Engineer: The target is the coenzyme PQQ biosynthesis protein PqqD from Streptococcus, or possibly one domain of it, and the binder is a 94-residue minibinder.

Target sequence: MYTFSNNISWQKINDYIYIVNESTGQIYYLDHISKYIWEAIDNSIEISSVIQELSDTYNLNNAQLNKDVFSFLIELQKEGLLL

Starting binder: NRLEKIAAKLLKSLMRYAEERSKSELWSYRAGEIDKFPESDEDTPAYLEKEYGLSPEEIKEVARLFRKEMEKVAEEEEEEEEEEEEEEEEEEEQ

Predicted complex (target, then binder):
């Protein structure tokens, strides 16, 4: 279960999600798979379900995708975007 | 005010940047990477200090105003869509 940091703000505008970390001033954007993962977190969808859906949609290796998705989540935590 | 104008310009530039980069895209992030604005060699606070001479406190205020600008732009795009739908309905009724 992942939770957005209390110090960020984000908005979906067209095909992109834009994020600002208000404590650091750093600004980010997400598209494609990264955007999809972020939206899934926002909707409280389990990461295992996200991984399965991405694997099916893009015909990707599930074990490799699992590693990649969790690495992304860790990076979001390191940037202060997730708790 | 000056910081409001900077925040608005920053969002506009980022939106243009995202569109241009997305044209060459595959999986735009491998899982485990995040695109940071402005370009890959600088972070946003460093850019704002370099380009506009902003202090750390001014940079934090720009971040807060950037949030408001994002909300404004998203709201404006929703209103534009609603106006276009209303115009189409009126033309069909005529």
């Amino acid at each position: 279960m992942y939770t957005f940091s209390n110090n960020i703000s984000w908005q979906k505008i067209n095909d992109y999600i834009y994020i600002v970390n208000e404590s650091t001033g750093q600004i980010y954007y997400l598209d494609h798979i990264s955007k999809y993962i972020w939206e899934a977190i926002d909707n409280s969808i389990e990461i295992s379900s996200v991984i399965q859906e991405l694997s099916d949609t893009y015909n990707l290796n599930n074990a490799q995708l699992n590693k990649d998705v969790f690495s992304f989540l860790i990076e979001l935590q390191k940037e202060g975007l997730l708790l | 005010n000056r910081l409001e104008k900077i925040a608005a310009k920053l969002l506009k530039s980022l939106m243009r940047y995202a569109e241009e980069r997305s044209k060459s895209e595959l999986w735009s992030y491998r899982a485990g990477e995040i695109d940071k604005f402005p370009e890959s060699d600088e972070d946003t606070p460093a850019y704002l200090e370099k380009e506009y001479g902003l202090s750390p406190e001014e940079i934090k205020e720009v971040a807060r105003l950037f949030r408001k600008e994002m909300e404004k732009v998203a709201e404006e795009e929703e209103e534009e869509e609603e106006e276009e739908e209303e115009e189409e309905e009126e033309e069909e009724e005529q």

What is the site like?

Analyst: It spans a sheet bearing target Y16, Y18, I27, Y28 and Y29, and neighbouring helices bearing I33, F72 and E79. A short binder strand pairs with the sheet's edge, and binder helices lie across its face. All structures here are predicted, and every effect on binding is judged from a modelled interface, not measured.

Engineer: The first design is S28Q/Y29M/M70N. Binder S28 grazes target H32, binder Y29 has no stable partner, and binder M70 rests on target S9, W10, Q11 and Y18. How does it fare?

Analyst: It underperforms the start in silico by a wide margin. Binder M29 reaches target L60, but N70 keeps only target Q11. Short, polar asparagine probably cannot cover the sheet as methionine does, though the substitutions are not separated.

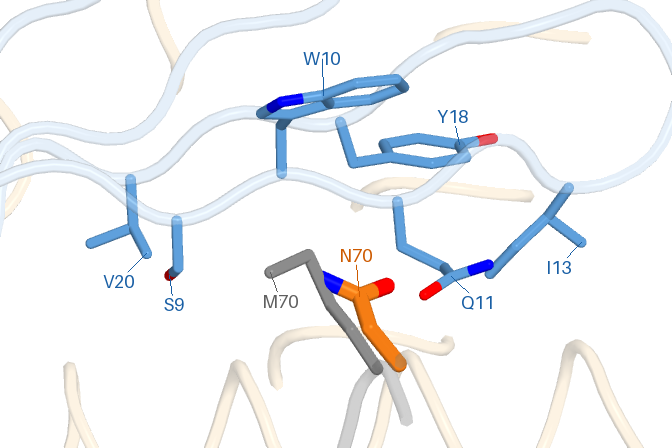
M70N near target S9, W10, Q11 and Y18, with the old side chain gray, the new one orange and target residues blue. Throughout, dashed lines are the polar contacts of just the one model drawn; a bond that most other predictions lack is treated as absent in the text.

Engineer: What about I59T, at a third-helix position with no lasting target contact?

Analyst: It comes out level with the start. Threonine finds no partner either, which may explain the indifference. The start remains the best design so far.

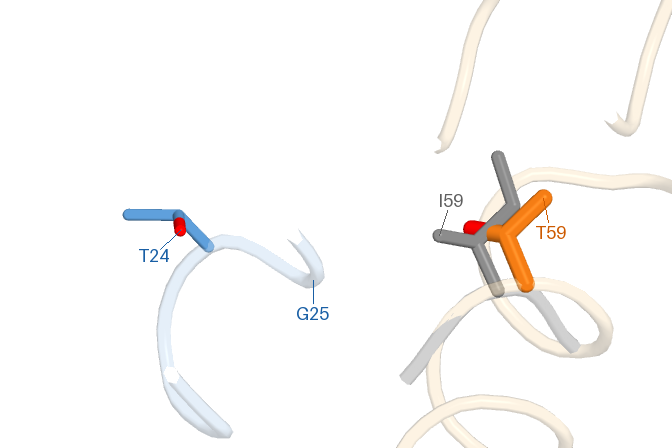
I59T with target T24 and G25.

Engineer: Next is G32V/D35Y. Binder G32, in a loop, brushes target D68 and F72, while strand residue D35 lies against target Y29 and pairs with its backbone.

Analyst: This outperforms the start in silico and becomes the best design so far. Binder V32 nestles against target I33, D68 and F72, and Y35 keeps the pairing. Valine plausibly fills a largely hydrophobic patch that glycine leaves open, but tyrosine may contribute too.

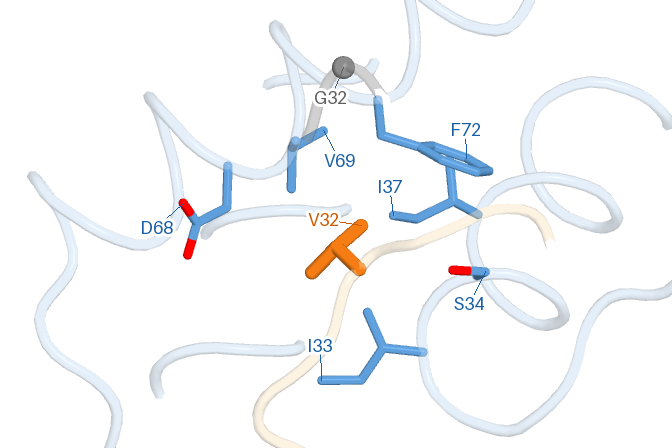
G32V near target I33, D68 and F72, with the old binder laid onto the new pose.

Engineer: On that background, what does E39S do? This binder loop glutamate has no regular partner on the target.

Analyst: It outperforms the best design so far in silico and is carried forward. Serine has no partner either, so contacts don't explain the gain. Removing negative charge might help near an acidic target.

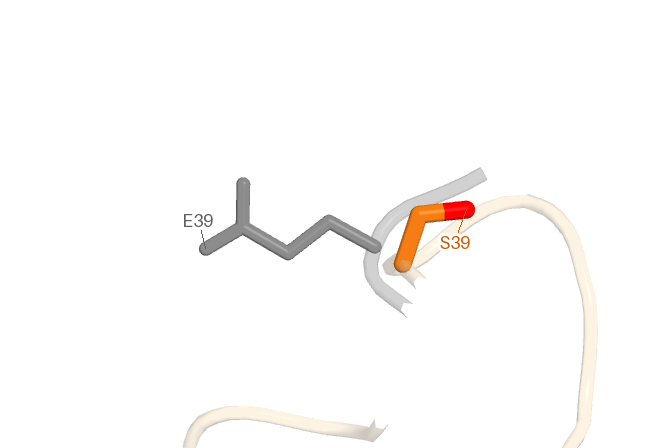
E39S, with no target residue close enough to draw.

Engineer: And R30L/F37Y? Binder R30 has no steady contact, whereas F37 leans on target I27 and makes backbone hydrogen bonds to target Q26 and I27.

Analyst: The pair underperforms heavily in silico. The prediction cannot place the binder with confidence, so there are no trustworthy new contacts to explain the drop.

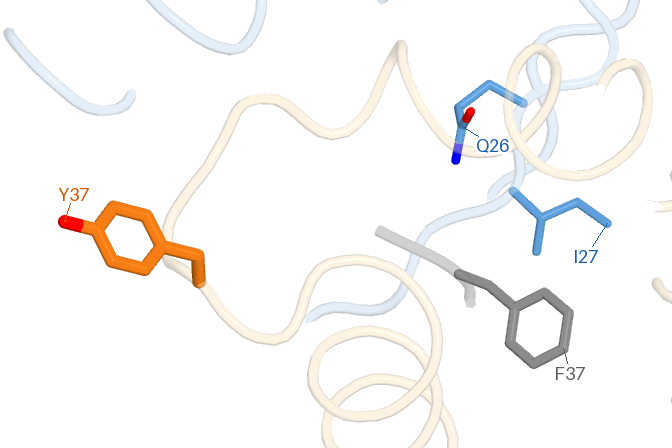
F37Y beside target Q26 and I27, with the variant laid onto the earlier design's pose.

Engineer: Consider L11Y/Y35F. Binder L11, in the first helix, makes no consistent target contact, and Y35 pairs with and rests on target Y29.

Analyst: In silico it badly underperforms the best design so far. Binder F35 preserves tyrosine's contacts, while Y11 meets target I13 and binder M15 loses target Y18. The bulky ring at 11 may disturb how the helix sits.

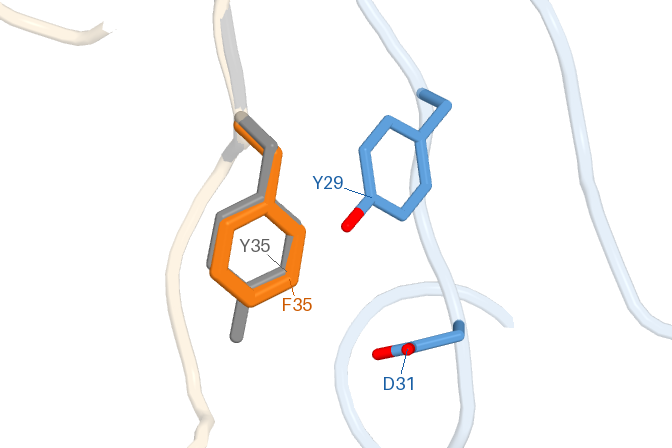
Y35F with target Y29 and D31.

Engineer: What about K36Y/T44L/P45Y? Binder K36 lies along target Q26 and Y28 and forms a salt bridge with target E79. Binder T44 hydrogen-bonds to target Q26 and the I27 backbone, and P45 touches target G25.

Analyst: This design underperforms sharply in silico. Binder Y36 hydrogen-bonds to target E75 and E79 but lacks lysine's charge. Binder L44 loses threonine's hydrogen bonds and gains a backbone one to target G25, which Y45 also touches. Either polar loss could be costly.

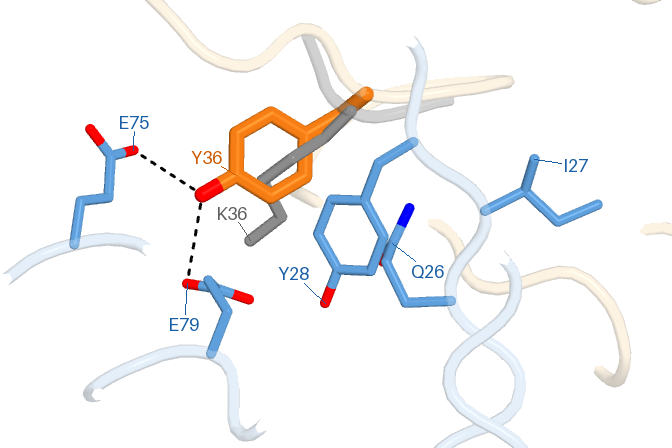
K36Y among target Q26, Y28, E75 and E79.

Engineer: Then there is A31K, in the binder loop, where alanine's backbone hydrogen-bonds to target S34.

Analyst: It matches the best design so far and is not adopted. Lysine only grazes target S34, suggesting that this hydrogen bond is dispensable.

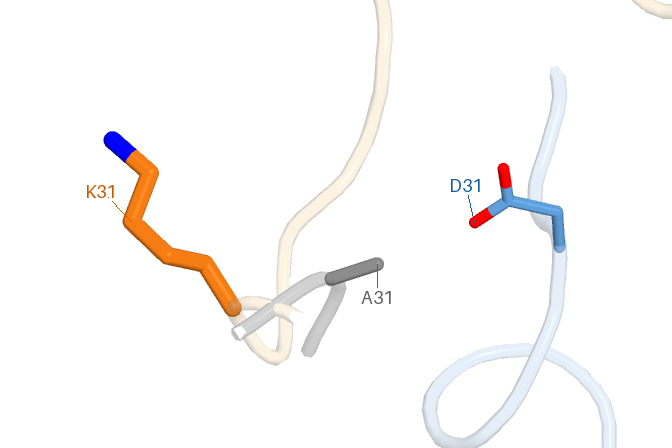
A31K beside target D31.

Engineer: How does M15E/R67Q/A74M compare? Binder M15 sits on target Y18, R67 touches target S9 and forms a salt bridge with E22, and A74 skims target Q11 to I13.

Analyst: It underperforms in silico. Binder E15 stays on target Y18, Q67 keeps S9 but loses E22, and M74 rests on target Q11. A carboxylate may suit an aromatic face less than methionine does, but no single cause is isolated.

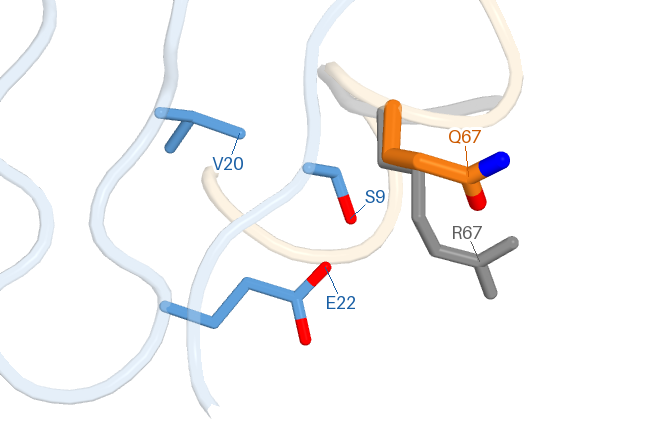
R67Q near target S9, V20 and E22.

Engineer: L11V/E19L alters the first helix. Binder L11 has no stable target partner, and E19 just brushes target Y16.

Analyst: The combination underperforms the best design so far in silico. Neither new side chain gains a real contact, so the cause is unclear. Valine's poorer fit to helices is one possibility.

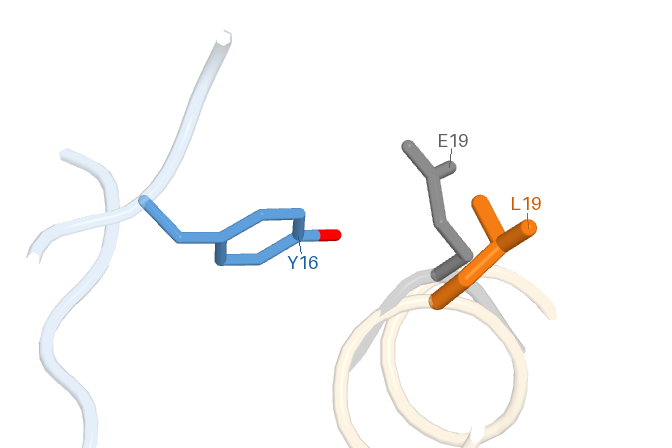
E19L beside target Y16.

Engineer: What happens with R16K/Y35F? Binder R16 has no lasting target contact, and Y35 is the strand residue against target Y29.

Analyst: The result is essentially unchanged, and neither is kept. Binder K16 stays clear of the target and F35 retains the pairing. The hydroxyl at 35 seems unnecessary, which points to L11Y as the likelier problem in L11Y/Y35F.

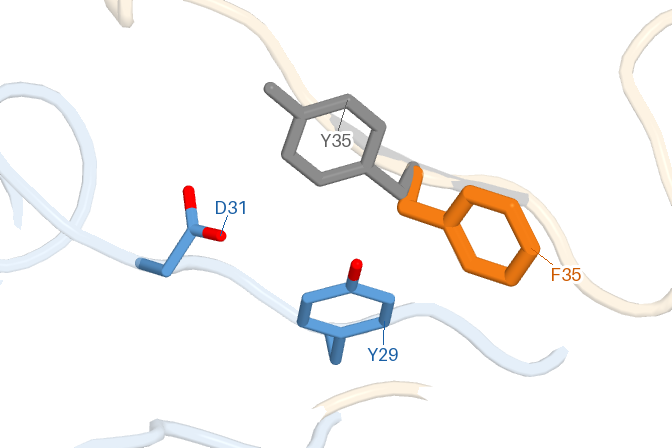
Y35F alongside target Y29 and D31.

Engineer: Now Y17Q/A31K/E75K. Binder Y17 rests on target Y29, A31 has its backbone bond to target S34, and binder E75 has no steady partner.

Analyst: Together they outperform the best design so far in silico, and all are carried forward. Binder Q17 and K31 only graze their old partners, K75 finds none, and binder L14 gains target I27. A31K alone makes no difference, so the other substitutions probably matter. As with E39S, the binder becomes less negative, a possible but unproven explanation.

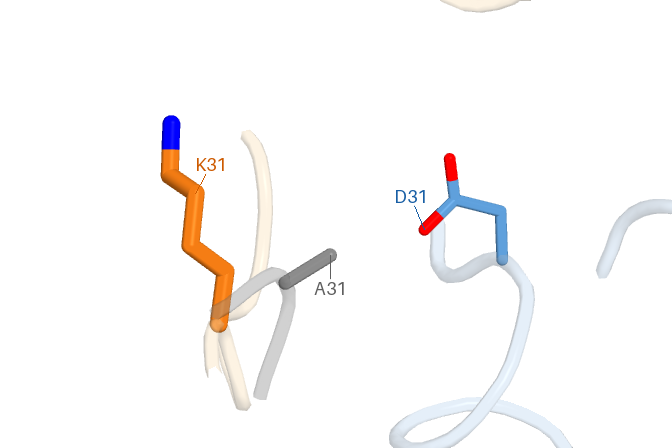
A31K near target D31.

Engineer: What of F37Y/E71K? Binder F37 bonds to target Q26 and I27 through its backbone and leans on I27, while E71 brushes target Q11.

Analyst: It ties with the best design so far, which stays. Both new residues keep the old contacts. Tyrosine evidently can fit at 37, casting suspicion on R30L in the earlier pair, although the background differs. Extra positive charge brings no automatic gain.

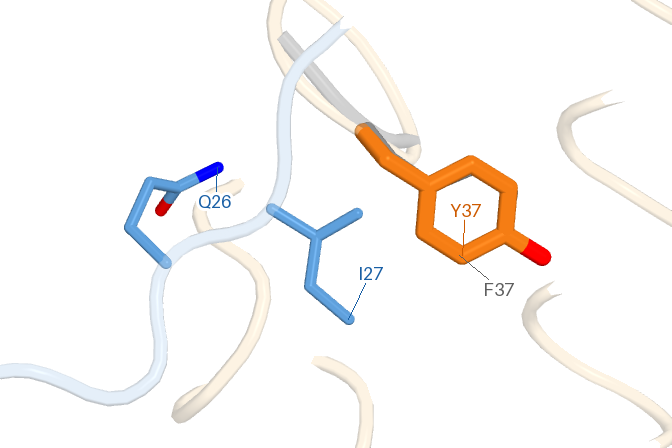
F37Y with target Q26 and I27.

Engineer: Take Y29V/Y35P/R67N. Binder Y29 now touches target Y58, binder Y35 pairs with target Y29, and R67 contacts target S9 and E22.

Analyst: In silico, it underperforms by a large margin. Binder V29 loses its partner, and N67 hydrogen-bonds to target S9 without the salt bridge. Binder P35 is still modelled with a backbone bond, but proline has no amide hydrogen to donate and suits strands poorly. It is a plausible culprit, as binder I34 and K36 on either side also lose contacts.

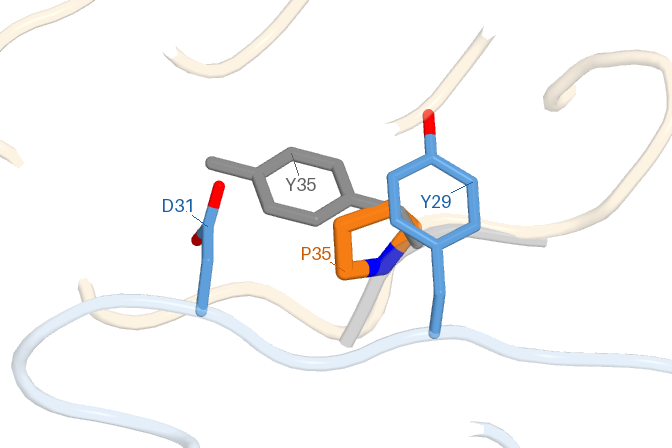
Y35P with target Y29 and D31.

Engineer: And L14I/I34V/R67E? Binder L14 covers target Y18, I27, Y28 and Y29, and I34 sits among target Y28, L30, E75 and L76. Binder R67 bridges to target E22.

Analyst: It performs about equally and is not retained. Binder I14 keeps most of leucine's contacts, and V34 adds target F72, so similar hydrophobic residues appear interchangeable. Binder E67 hydrogen-bonds to target S9 but puts like charge near E22. Losing that salt bridge therefore seems unlikely to explain the drops involving R67Q and R67N.

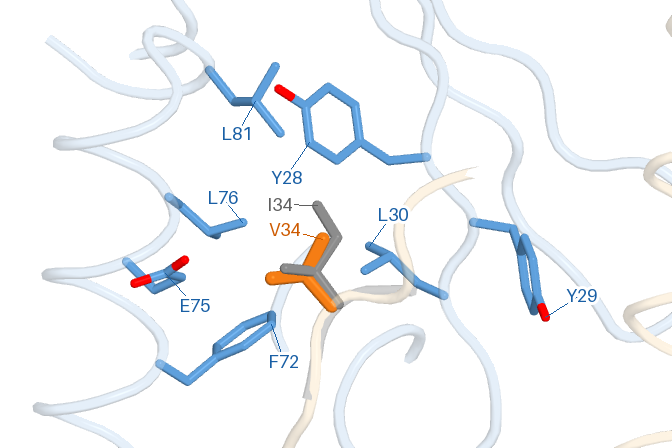
I34V among target Y28, L30, F72, E75 and L76.

Engineer: L14A/E71S shrinks the same binder leucine on target Y18 and I27 to Y29, along with the glutamate grazing target Q11. What follows?

Analyst: There is no clear change, so the best design so far stands. Binder A14 keeps only target Y18, and S71 still grazes Q11. Binder Q17 gains contact with target Y29 and A18 with target Y18, perhaps compensating for the smaller side chain.

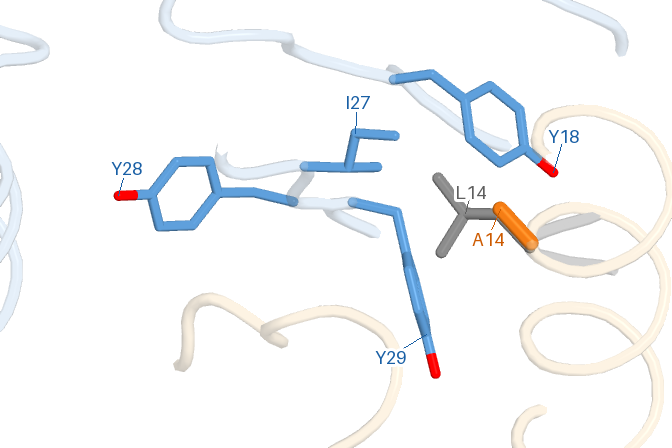
L14A with target Y18, I27, Y28 and Y29.

Engineer: What about L14Y/M70Q? Both old binder residues lie on the sheet, L14 on target Y18 and I27 to Y29, and M70 on target S9 to Q11 and Y18.

Analyst: That design greatly underperforms in silico. Binder Y14 retains only target I27. Binder Q70 keeps target Q11 and bonds to the Y18 backbone, but loses S9 and W10. Both designs with an amide at 70 fall steeply, suggesting a need for nonpolar coverage, though tyrosine may also be too large at 14.

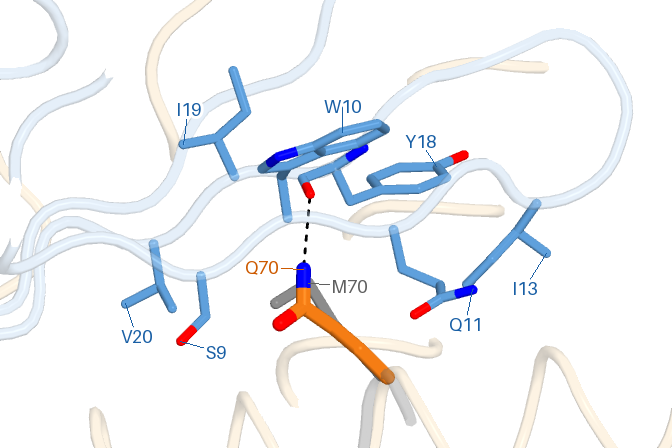
M70Q near target S9, W10, Q11 and Y18.

Engineer: How about A18I/E33N/F37Q? Binder A18 touches target Y16 and Y29, with a backbone bond to Y16. Binder E33's backbone bonds to target S34, and F37 pairs with and leans on target I27.

Analyst: It underperforms the best design so far in silico. Binder I18 adds target Y18 but loses the bond to Y16, while N33 keeps its own. Binder Q37 stays paired, but its side chain leaves target I27 for Y29. Crowding at 18 or losing the ring at 37 could be responsible.

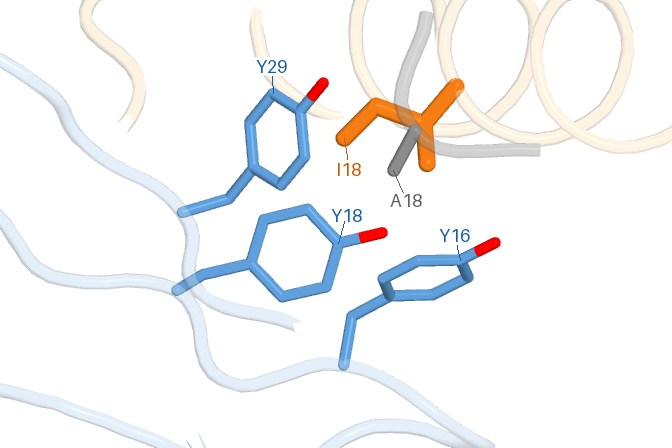
A18I among target Y16, Y18 and Y29.

Engineer: And K60R, where the binder's third-helix lysine skims target E22?

Analyst: It is on a par with the best design so far and is left out. Arginine makes no lasting contact, so the position appears peripheral.

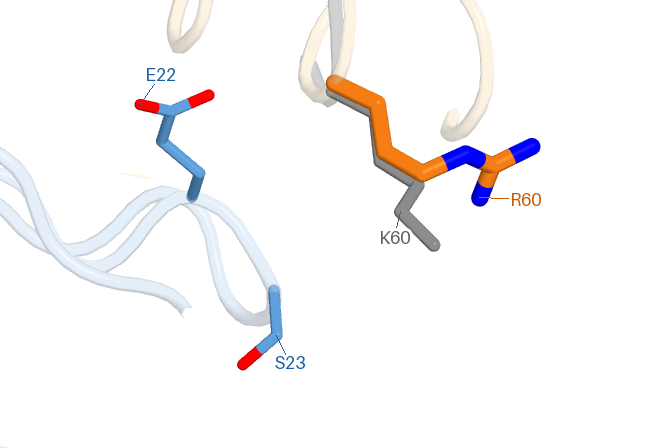
K60R near target E22 and S23.

Engineer: Which design is best overall?

Analyst: The one carrying Y17Q/A31K/G32V/D35Y/E39S/E75K. It far outperforms the start in silico, with a confidently predicted interface.

Final binder: NRLEKIAAKLLKSLMRQAEERSKSELWSYRKVEIYKFPSSDEDTPAYLEKEYGLSPEEIKEVARLFRKEMEKVAKEEEEEEEEEEEEEEEEEEQ

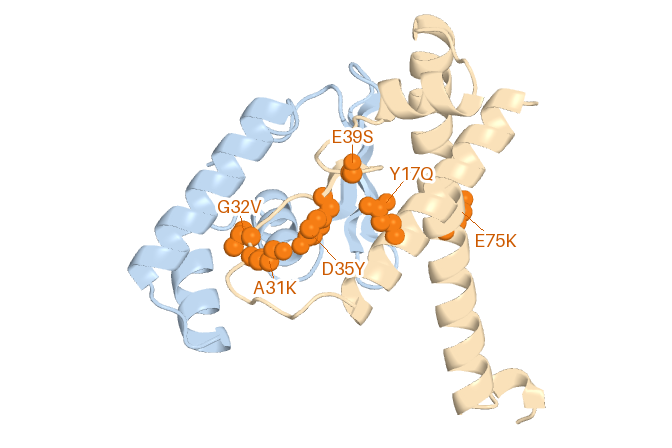
The whole final complex, with the target pale blue, the binder pale orange and side chains that differ from the start as orange spheres.

Engineer: So what does this target want from a binder?

Analyst: The predictions favor a binder strand at 35 to 37 paired with target I27 and Y29, with aromatic residues at both ends, either tyrosine or phenylalanine. They favor keeping binder K36 toward target E79 and T44 hydrogen-bonded to target Q26 and I27.

Around that strand, they favor nonpolar coverage: valine at binder 32 against target I33 and F72, isoleucine or valine at 34 by target Y28 and L76, and methionine at 70 over target S9 to Q11 and Y18. Binder 14 accepts leucine, isoleucine or alanine, and the salt bridge from 67 looks optional. Removing certain acidic residues outside the contact surface may help.

They argue against proline in the strand, polar amides at 70, tyrosine at 11 or 14, and leucine at 30. Most of these preferences are inferred from combined substitutions, and whether any design really binds is unknown.